Q: The target is an NlpC/P60 family protein from Paenibacillus sp. NEAU-GSW1: MNYGKHFVGLRYRKHPPQRAMDCSSFVQSVYAKYGISLPRTAIEQSLFGSFVPKNDLRIGDLLFFYVPGKYPFKDIVGHVAIYAGNQTFIHCVAPYKVVITKMSKPYWKKTYLFSKRISALRANRY

The starting design is a 66-residue minibinder: MTEEEVAETLAEFDALLNDPRFKSPAQRRLVRLMIRQLRTSRGEEHAGARRYLRAHLRYYQMLINQ

Predicted structure:
């Protein structure tokens, strides 16, 4: 079984990580369980890993979205989520709220930018 | 993006890094990563990713022109 099953199980935890729960800190804490240290912000996280076509997503892949009104321009990364299989993703939407959302939901379909796959075995510093 | 548009965007990123108003070490590190990603993200399947890099360039240009 791949590591994505553990990401889906996080929804059932009684006590999510104690740190401020935003989208990127949630992703950071999940990947830390597997020994992968990701940077703090969604923009920084979006600059790592390999691009994944939307039709080739695998559980654990990172999905990046823009957030209307967060920046003066659309297409700037403002949100990150983890692909959870079956066209769903798991993400933190508020400091205490982690949910599973369908990719077909109009808001998330409209705001989707691209996806990345993080490799635990490869760390190029460039 | 065409190859000409990529080259123009890379030149604008370089100009940003050379602008004395663009001071933040963290933002400068991000721009260097964006340059690298733009150079390695070719093909139509990466068009959305290149669109986000250009949007981020425009955002930083706006910030330093205030």
């Amino acid at each position: 079984m791949n590591y994505g099953k553990h990401f889906v199980g996080l929804r059932y935890r009684k006590h999510p990580p104690q740190r401020a729960m935003d989208c990127s800190s949630f992703v950071q804490s999940v990947y830390a369980k597997y020994g992968i240290s990701l940077p703090r912000t969604a923009i920084e996280q979006s600059l790592f890993g390999s691009f994944v076509p939307k039709n080739d997503l695998r559980i654990g892949d990172l999905l990046f979205f823009y957030v209307p009104g967060k920046y003066p321009f659309k297409d700037i990364v403002g949100h990150v989520a983890i692909y959870a299989g079956n066209q769903t993703f798991i993400h933190c939407v508020a400091p205490y709220k982690v949910v599973i959302t369908k990719m077909s939901k109009p808001y998330w379909k409209k705001t989707y930018l691209f996806s990345k796959r993080i490799s635990a075995l490869r760390a190029n510093r460039y | 993006m065409t190859e000409e548009e990529v080259a123009e965007t890379l030149a604008e990123f370089d100009a940003l890094l050379n602008d004395p108003r663009f001071k933040s070490p963290a933002q400068r590190r991000l721009v260097r990563l964006m340059i690298r990603q733009l150079r390695t993200s070719r093909g139509e399947e990466h068009a959305g990713a290149r669109r986000y890099l250009r949007a981020h360039l425009r955002y930083y240009q706006m910030l330093i022109n205030q």

Where do they meet?

A: Binder helix 2 lies against the target's helical residues Ile43, Glu44 and Leu47, and reaches Phe51 and Lys116. Helix 3 covers target Ser46, Phe114 and the loop from Tyr71 to Val77. The site is largely hydrophobic, with some charged side chains. All structures and binding effects here are inferred by computation, not measured.

Q: Binder Arg29, in helix 2, only grazes target Glu44. What does R29K do?

A: Predicted binding is about the same, so the starting design remains the incumbent, the best so far. Lys29 has no steady partner, and binder Tyr52 loses its hydrogen bond to target Ser46 and its contact with Val77. The arginine probably contributes little.

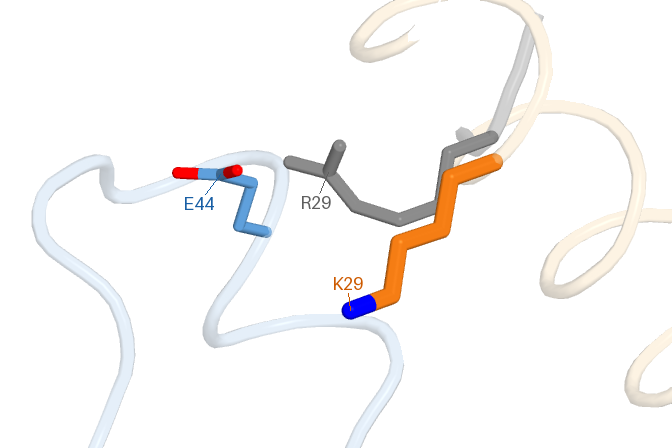
R29K is shown near target Glu44, with the old side chain gray, the new one orange and the target's residues blue. Dashes in these pictures mark polar contacts in a single prediction; only those that persist from model to model count as bonds in the text.

Q: Binder Tyr59, in helix 3, rests against target Tyr71, Pro72, Phe73 and Ile76. How does Y59R fare?

A: It is predicted to destabilize the complex and is dropped. The model cannot place Arg59 reliably, but a flexible, charged chain is plausibly a poor match for this hydrophobic patch.

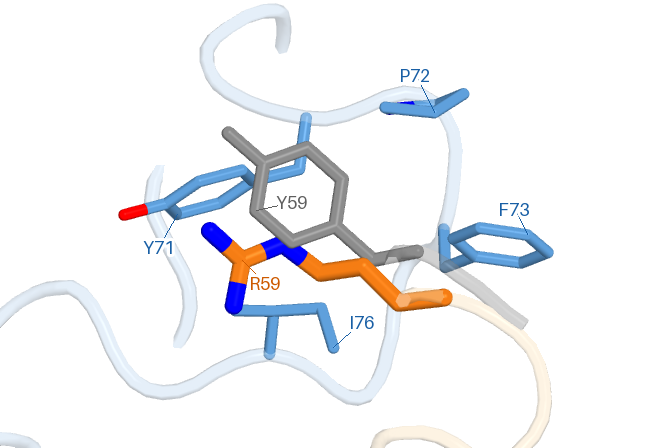
Y59R is shown with target Tyr71, Pro72, Phe73 and Ile76.

Q: What about R36K, where the helix 2 arginine has no lasting target contact?

A: The mutant ranks about level, and Arg36 stays. Lys36 reaches target Tyr126, while binder Tyr52 loses its hydrogen bond to target Ser46. Either the changes offset each other or neither seems to matter much.

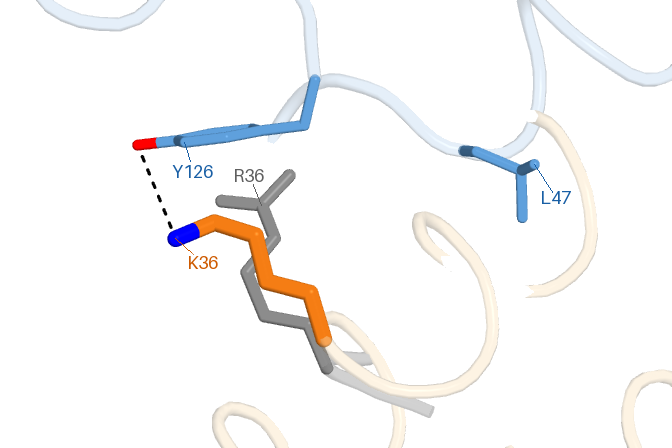
R36K is shown with target Leu47 and Tyr126.

Q: Binder Ala55, in helix 3, touches target Asp75. What happens with A55L?

A: Predicted binding is weaker, so alanine is kept. The leucine's placement is uncertain; it may be too bulky where the helix runs close to the target loop.

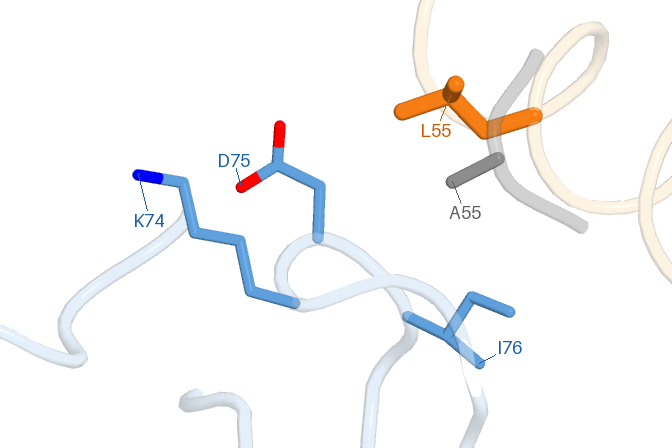
A55L is shown with target Lys74, Asp75 and Ile76.

Q: Further along that helix, Arg58 leans on target Phe73. And R58K?

A: The ranking hardly moves, and the incumbent stands. Lys58 also meets Phe73, suggesting that either side chain's hydrocarbon stem can serve against the ring.

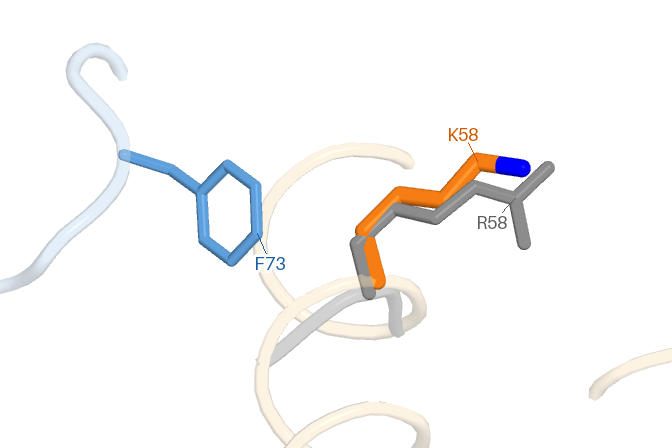
R58K is shown with target Phe73.

Q: Binder Leu30, in helix 2, contacts target Ile43 and Glu44. What comes of L30I?

A: This mutant is predicted to bind better and becomes the incumbent. Ile30 keeps the same partners, binder Gln37 gains contact with target Leu47, and binder Tyr52 loses its bond to target Ser46. Branching nearer the backbone may seat the helix more snugly.

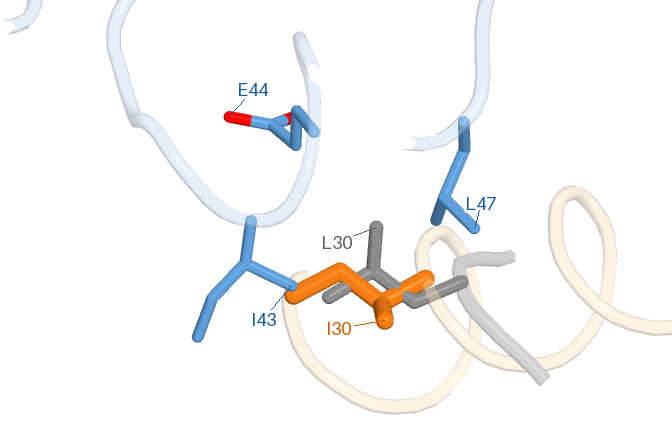
L30I is shown with target Ile43, Glu44 and Leu47.

Q: How about Y59M, replacing the ring that lies on target Tyr71, Pro72, Phe73 and Ile76?

A: It ranks lower and is set aside. Met59 touches all the same residues, so the contacts alone do not explain the loss. A flat, rigid ring probably fits the proline and aromatic side chains better than a flexible chain does.

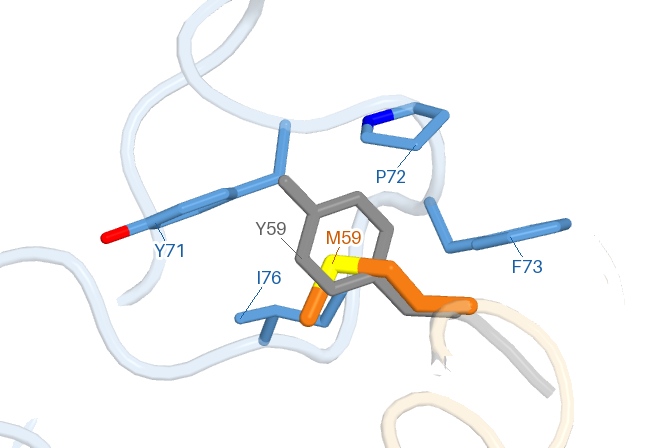
Y59M is shown with target Tyr71, Pro72, Phe73 and Ile76.

Q: Binder His56, in helix 3, sits against target Ile43 and Ile76. What does H56Q do?

A: The substitution is predicted to stabilize the complex and is carried forward with L30I. Gln56 only brushes those isoleucines. Binder Tyr52 gains contact with target Ile76, while binder Leu33 loses target Phe48. Removing the histidine ring may let Tyr52 settle closer to the loop.

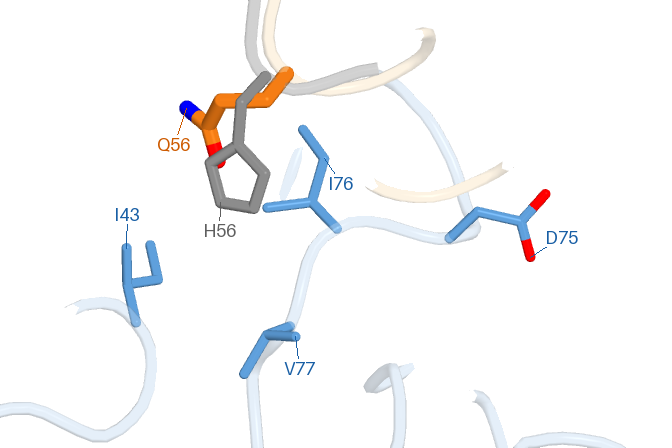
H56Q is shown with target Ile43, Asp75, Ile76 and Val77.

Q: In this incumbent, binder Tyr52 is modelled with its bond to target Ser46 again, and lies against Ile76, Val77 and Phe114. What about Y52F?

A: Predicted binding is stronger, making this the new incumbent. Phe52 gives up the hydrogen bond, keeps the other contacts and adds target Ile43, which binder Ile30 loses. The bond comes and goes between models, and these hydrophobic surroundings seem to prefer a ring without a hydroxyl.

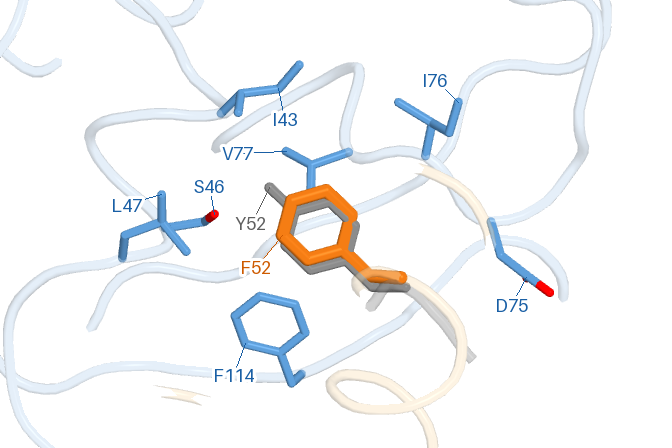
Y52F is shown with target Ile43, Ser46, Leu47, Asp75, Ile76, Val77 and Phe114.

Q: Binder Tyr59 still covers target Tyr71, Pro72, Phe73 and Ile76. How does Y59P fare?

A: It ranks far lower and is discarded. No dependable structure emerges. Proline removes the aromatic ring and lacks the backbone hydrogen that a helix uses for bonding, so it probably also distorts helix 3.

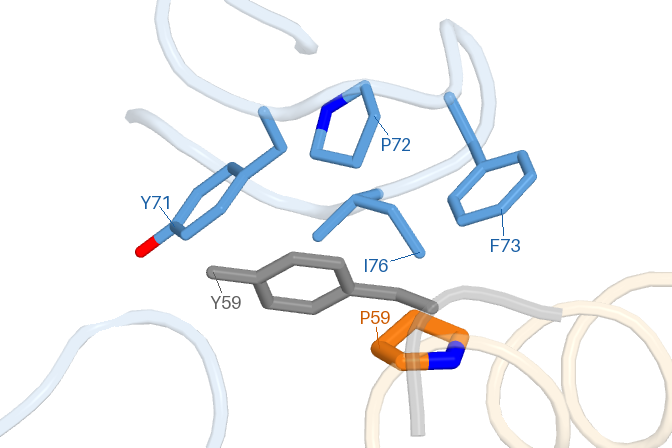
Y59P is shown with target Tyr71, Pro72, Phe73 and Ile76.

Q: And Y59F, on that same patch?

A: Predicted binding is essentially unchanged, so Tyr59 stays. Phe59 keeps the same partners, and binder Gln37 gains a hydrogen bond to the backbone of target Ser46. Taken with the arginine, methionine and proline mutants, this suggests that the ring matters and the hydroxyl is dispensable.

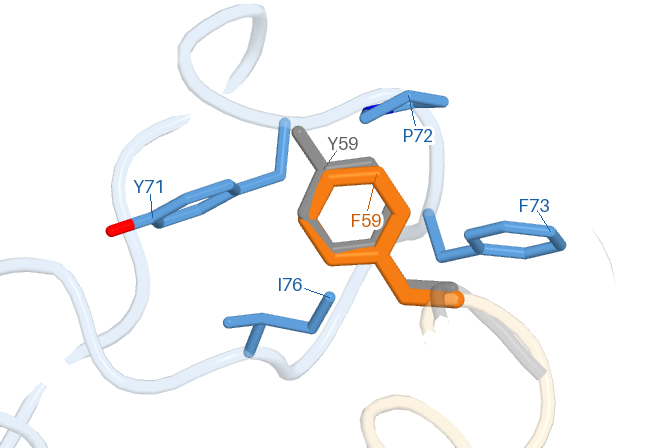
Y59F is shown with target Tyr71, Pro72, Phe73 and Ile76.

Q: Binder Arg51, in helix 3, lies against target Asp75 and forms a salt bridge with it. What happens with R51Y?

A: The mutant ranks alongside the incumbent and is not adopted. Tyr51 touches Asp75 without the charge pairing. Target Ile43 passes from binder Phe52 to Ile30, and binder Gln37 loses target Leu47. The salt bridge appears replaceable, perhaps because water competes for these charges.

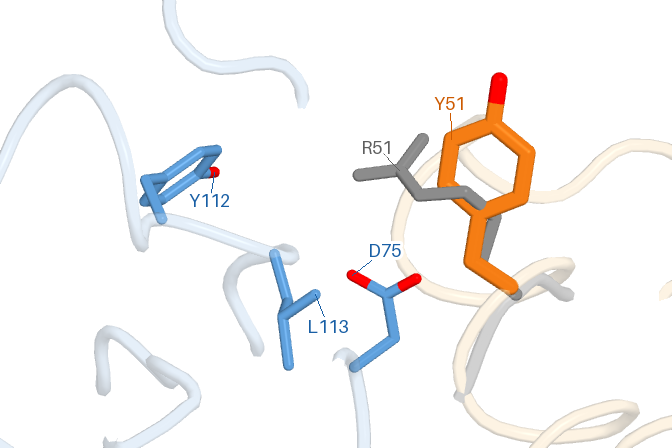
R51Y is shown with target Asp75, Tyr112 and Leu113.

Q: Binder Ile35, in helix 2, has no regular partner on the target. What does I35K change?

A: Little in the ranking, and Ile35 remains. Lys35 finds no steady partner either, so the position probably lies outside the interface.

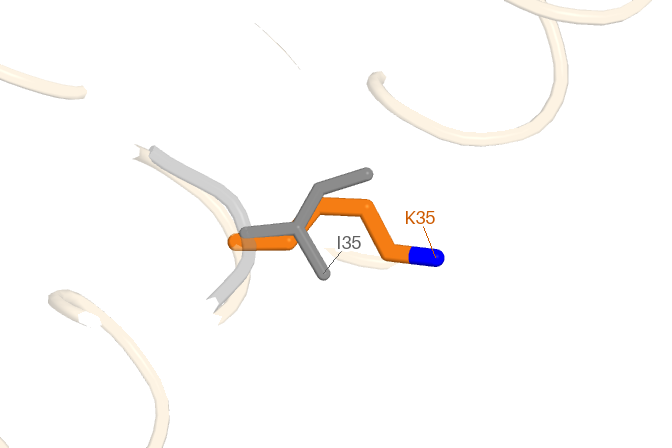
I35K is shown with no target residue near enough to draw.

Q: Binder Ala55 now touches target Asp75 and Ile76. How does A55V do?

A: By the model, it is less likely to bind, and alanine stays. Val55 keeps Asp75 but trades Ile76 for target Phe73. Even this modest added bulk may shift the helix against the loop.

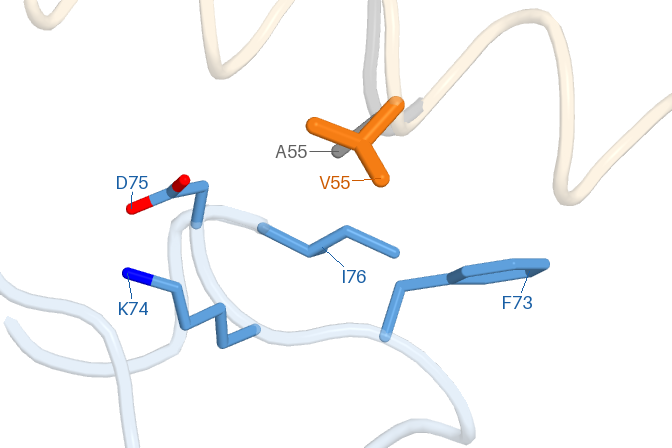
A55V is shown with target Phe73, Lys74, Asp75 and Ile76.

Q: Binder Leu33, in helix 2, is modelled here against target Leu47 and Phe48. What about L33M?

A: It is predicted to bind about equally well, leaving the incumbent in place. Met33 meets the same residues, so this spot seems to accept either hydrophobic shape.

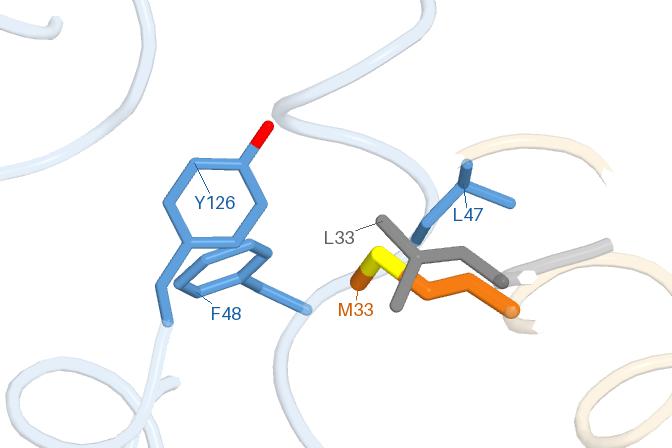
L33M is shown with target Leu47, Phe48 and Tyr126.

Q: His46, in the binder loop before helix 3, rests on target Phe51. What comes of H46N?

A: The mutant ranks higher and takes over as incumbent. Asn46 stays on Phe51, and binder Gln37 gains a hydrogen bond to the backbone of target Ser46. That bond also appears with Y59F without a benefit, so it may not be the explanation. Asparagine might simply suit the loop's shape.

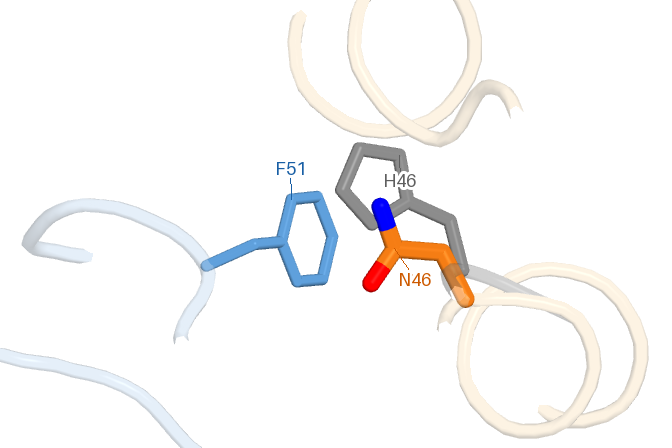
H46N is shown with target Phe51.

Q: With binder Ala55 still against target Asp75 and Ile76, what does A55I do?

A: It is predicted to bind worse and is not kept. Ile55 retains those partners and adds target Phe73. Binder Arg29 gains a salt bridge to target Glu44, binder Ile30 moves from that glutamate to target Ile43, and the binder's own Glu44 reaches target Phe51. Meanwhile, binder Gln37 loses its bond to target Ser46, and binder Phe52 loses target Ile43. Such scattered changes suggest that bulk here displaces the binder, and the new contacts do not compensate.

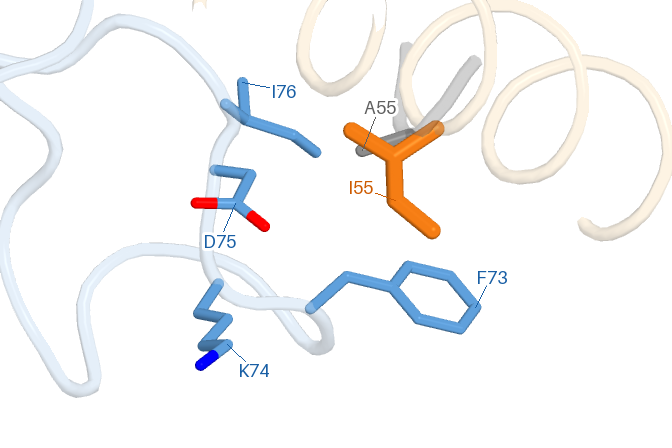
A55I is shown with target Phe73, Lys74, Asp75 and Ile76.

Q: Which design is best overall?

A: L30I/H46N/Y52F/H56Q ranks far higher than the start, and its interface is predicted with confidence. Its sequence is: MTEEEVAETLAEFDALLNDPRFKSPAQRRIVRLMIRQLRTSRGEENAGARRFLRAQLRYYQMLINQ

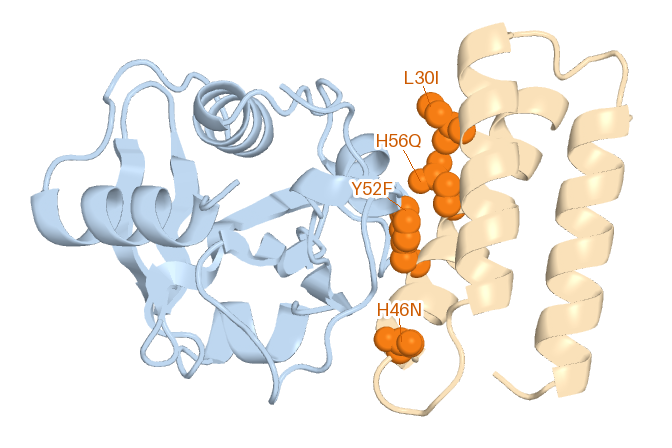
The final complex is shown with the target pale blue, the binder pale orange and the L30I/H46N/Y52F/H56Q side chains as orange spheres.

Q: What does this target want from a binder?

A: The predictions favor aromatic anchors on helix 3. Position 52 prefers phenylalanine to tyrosine among target Ile43, Ile76, Val77 and Phe114. Position 59 takes either ring against target Tyr71, Pro72, Phe73 and Ile76, flanked by binder Arg58 and Met62. Between the anchors, the model favors a small alanine at 55 and glutamine over histidine at 56.

On helix 2, it prefers isoleucine to leucine at 30 and accepts leucine or methionine at 33. Binder Met34 covers target Leu47, and binder Gln37 hydrogen-bonds to target Ser46 and Lys116, though no substitution tests either position. In the binder loop, Asn46 is favored over histidine beside target Phe51.

The predictions argue against larger hydrophobic side chains at 55 and against losing the ring at 59, above all to proline. The substitutions at binder positions 29, 35, 36, 51 and 58 make little difference. Overall, the model seems to reward a close hydrophobic fit more than an extra salt bridge or hydrogen bond.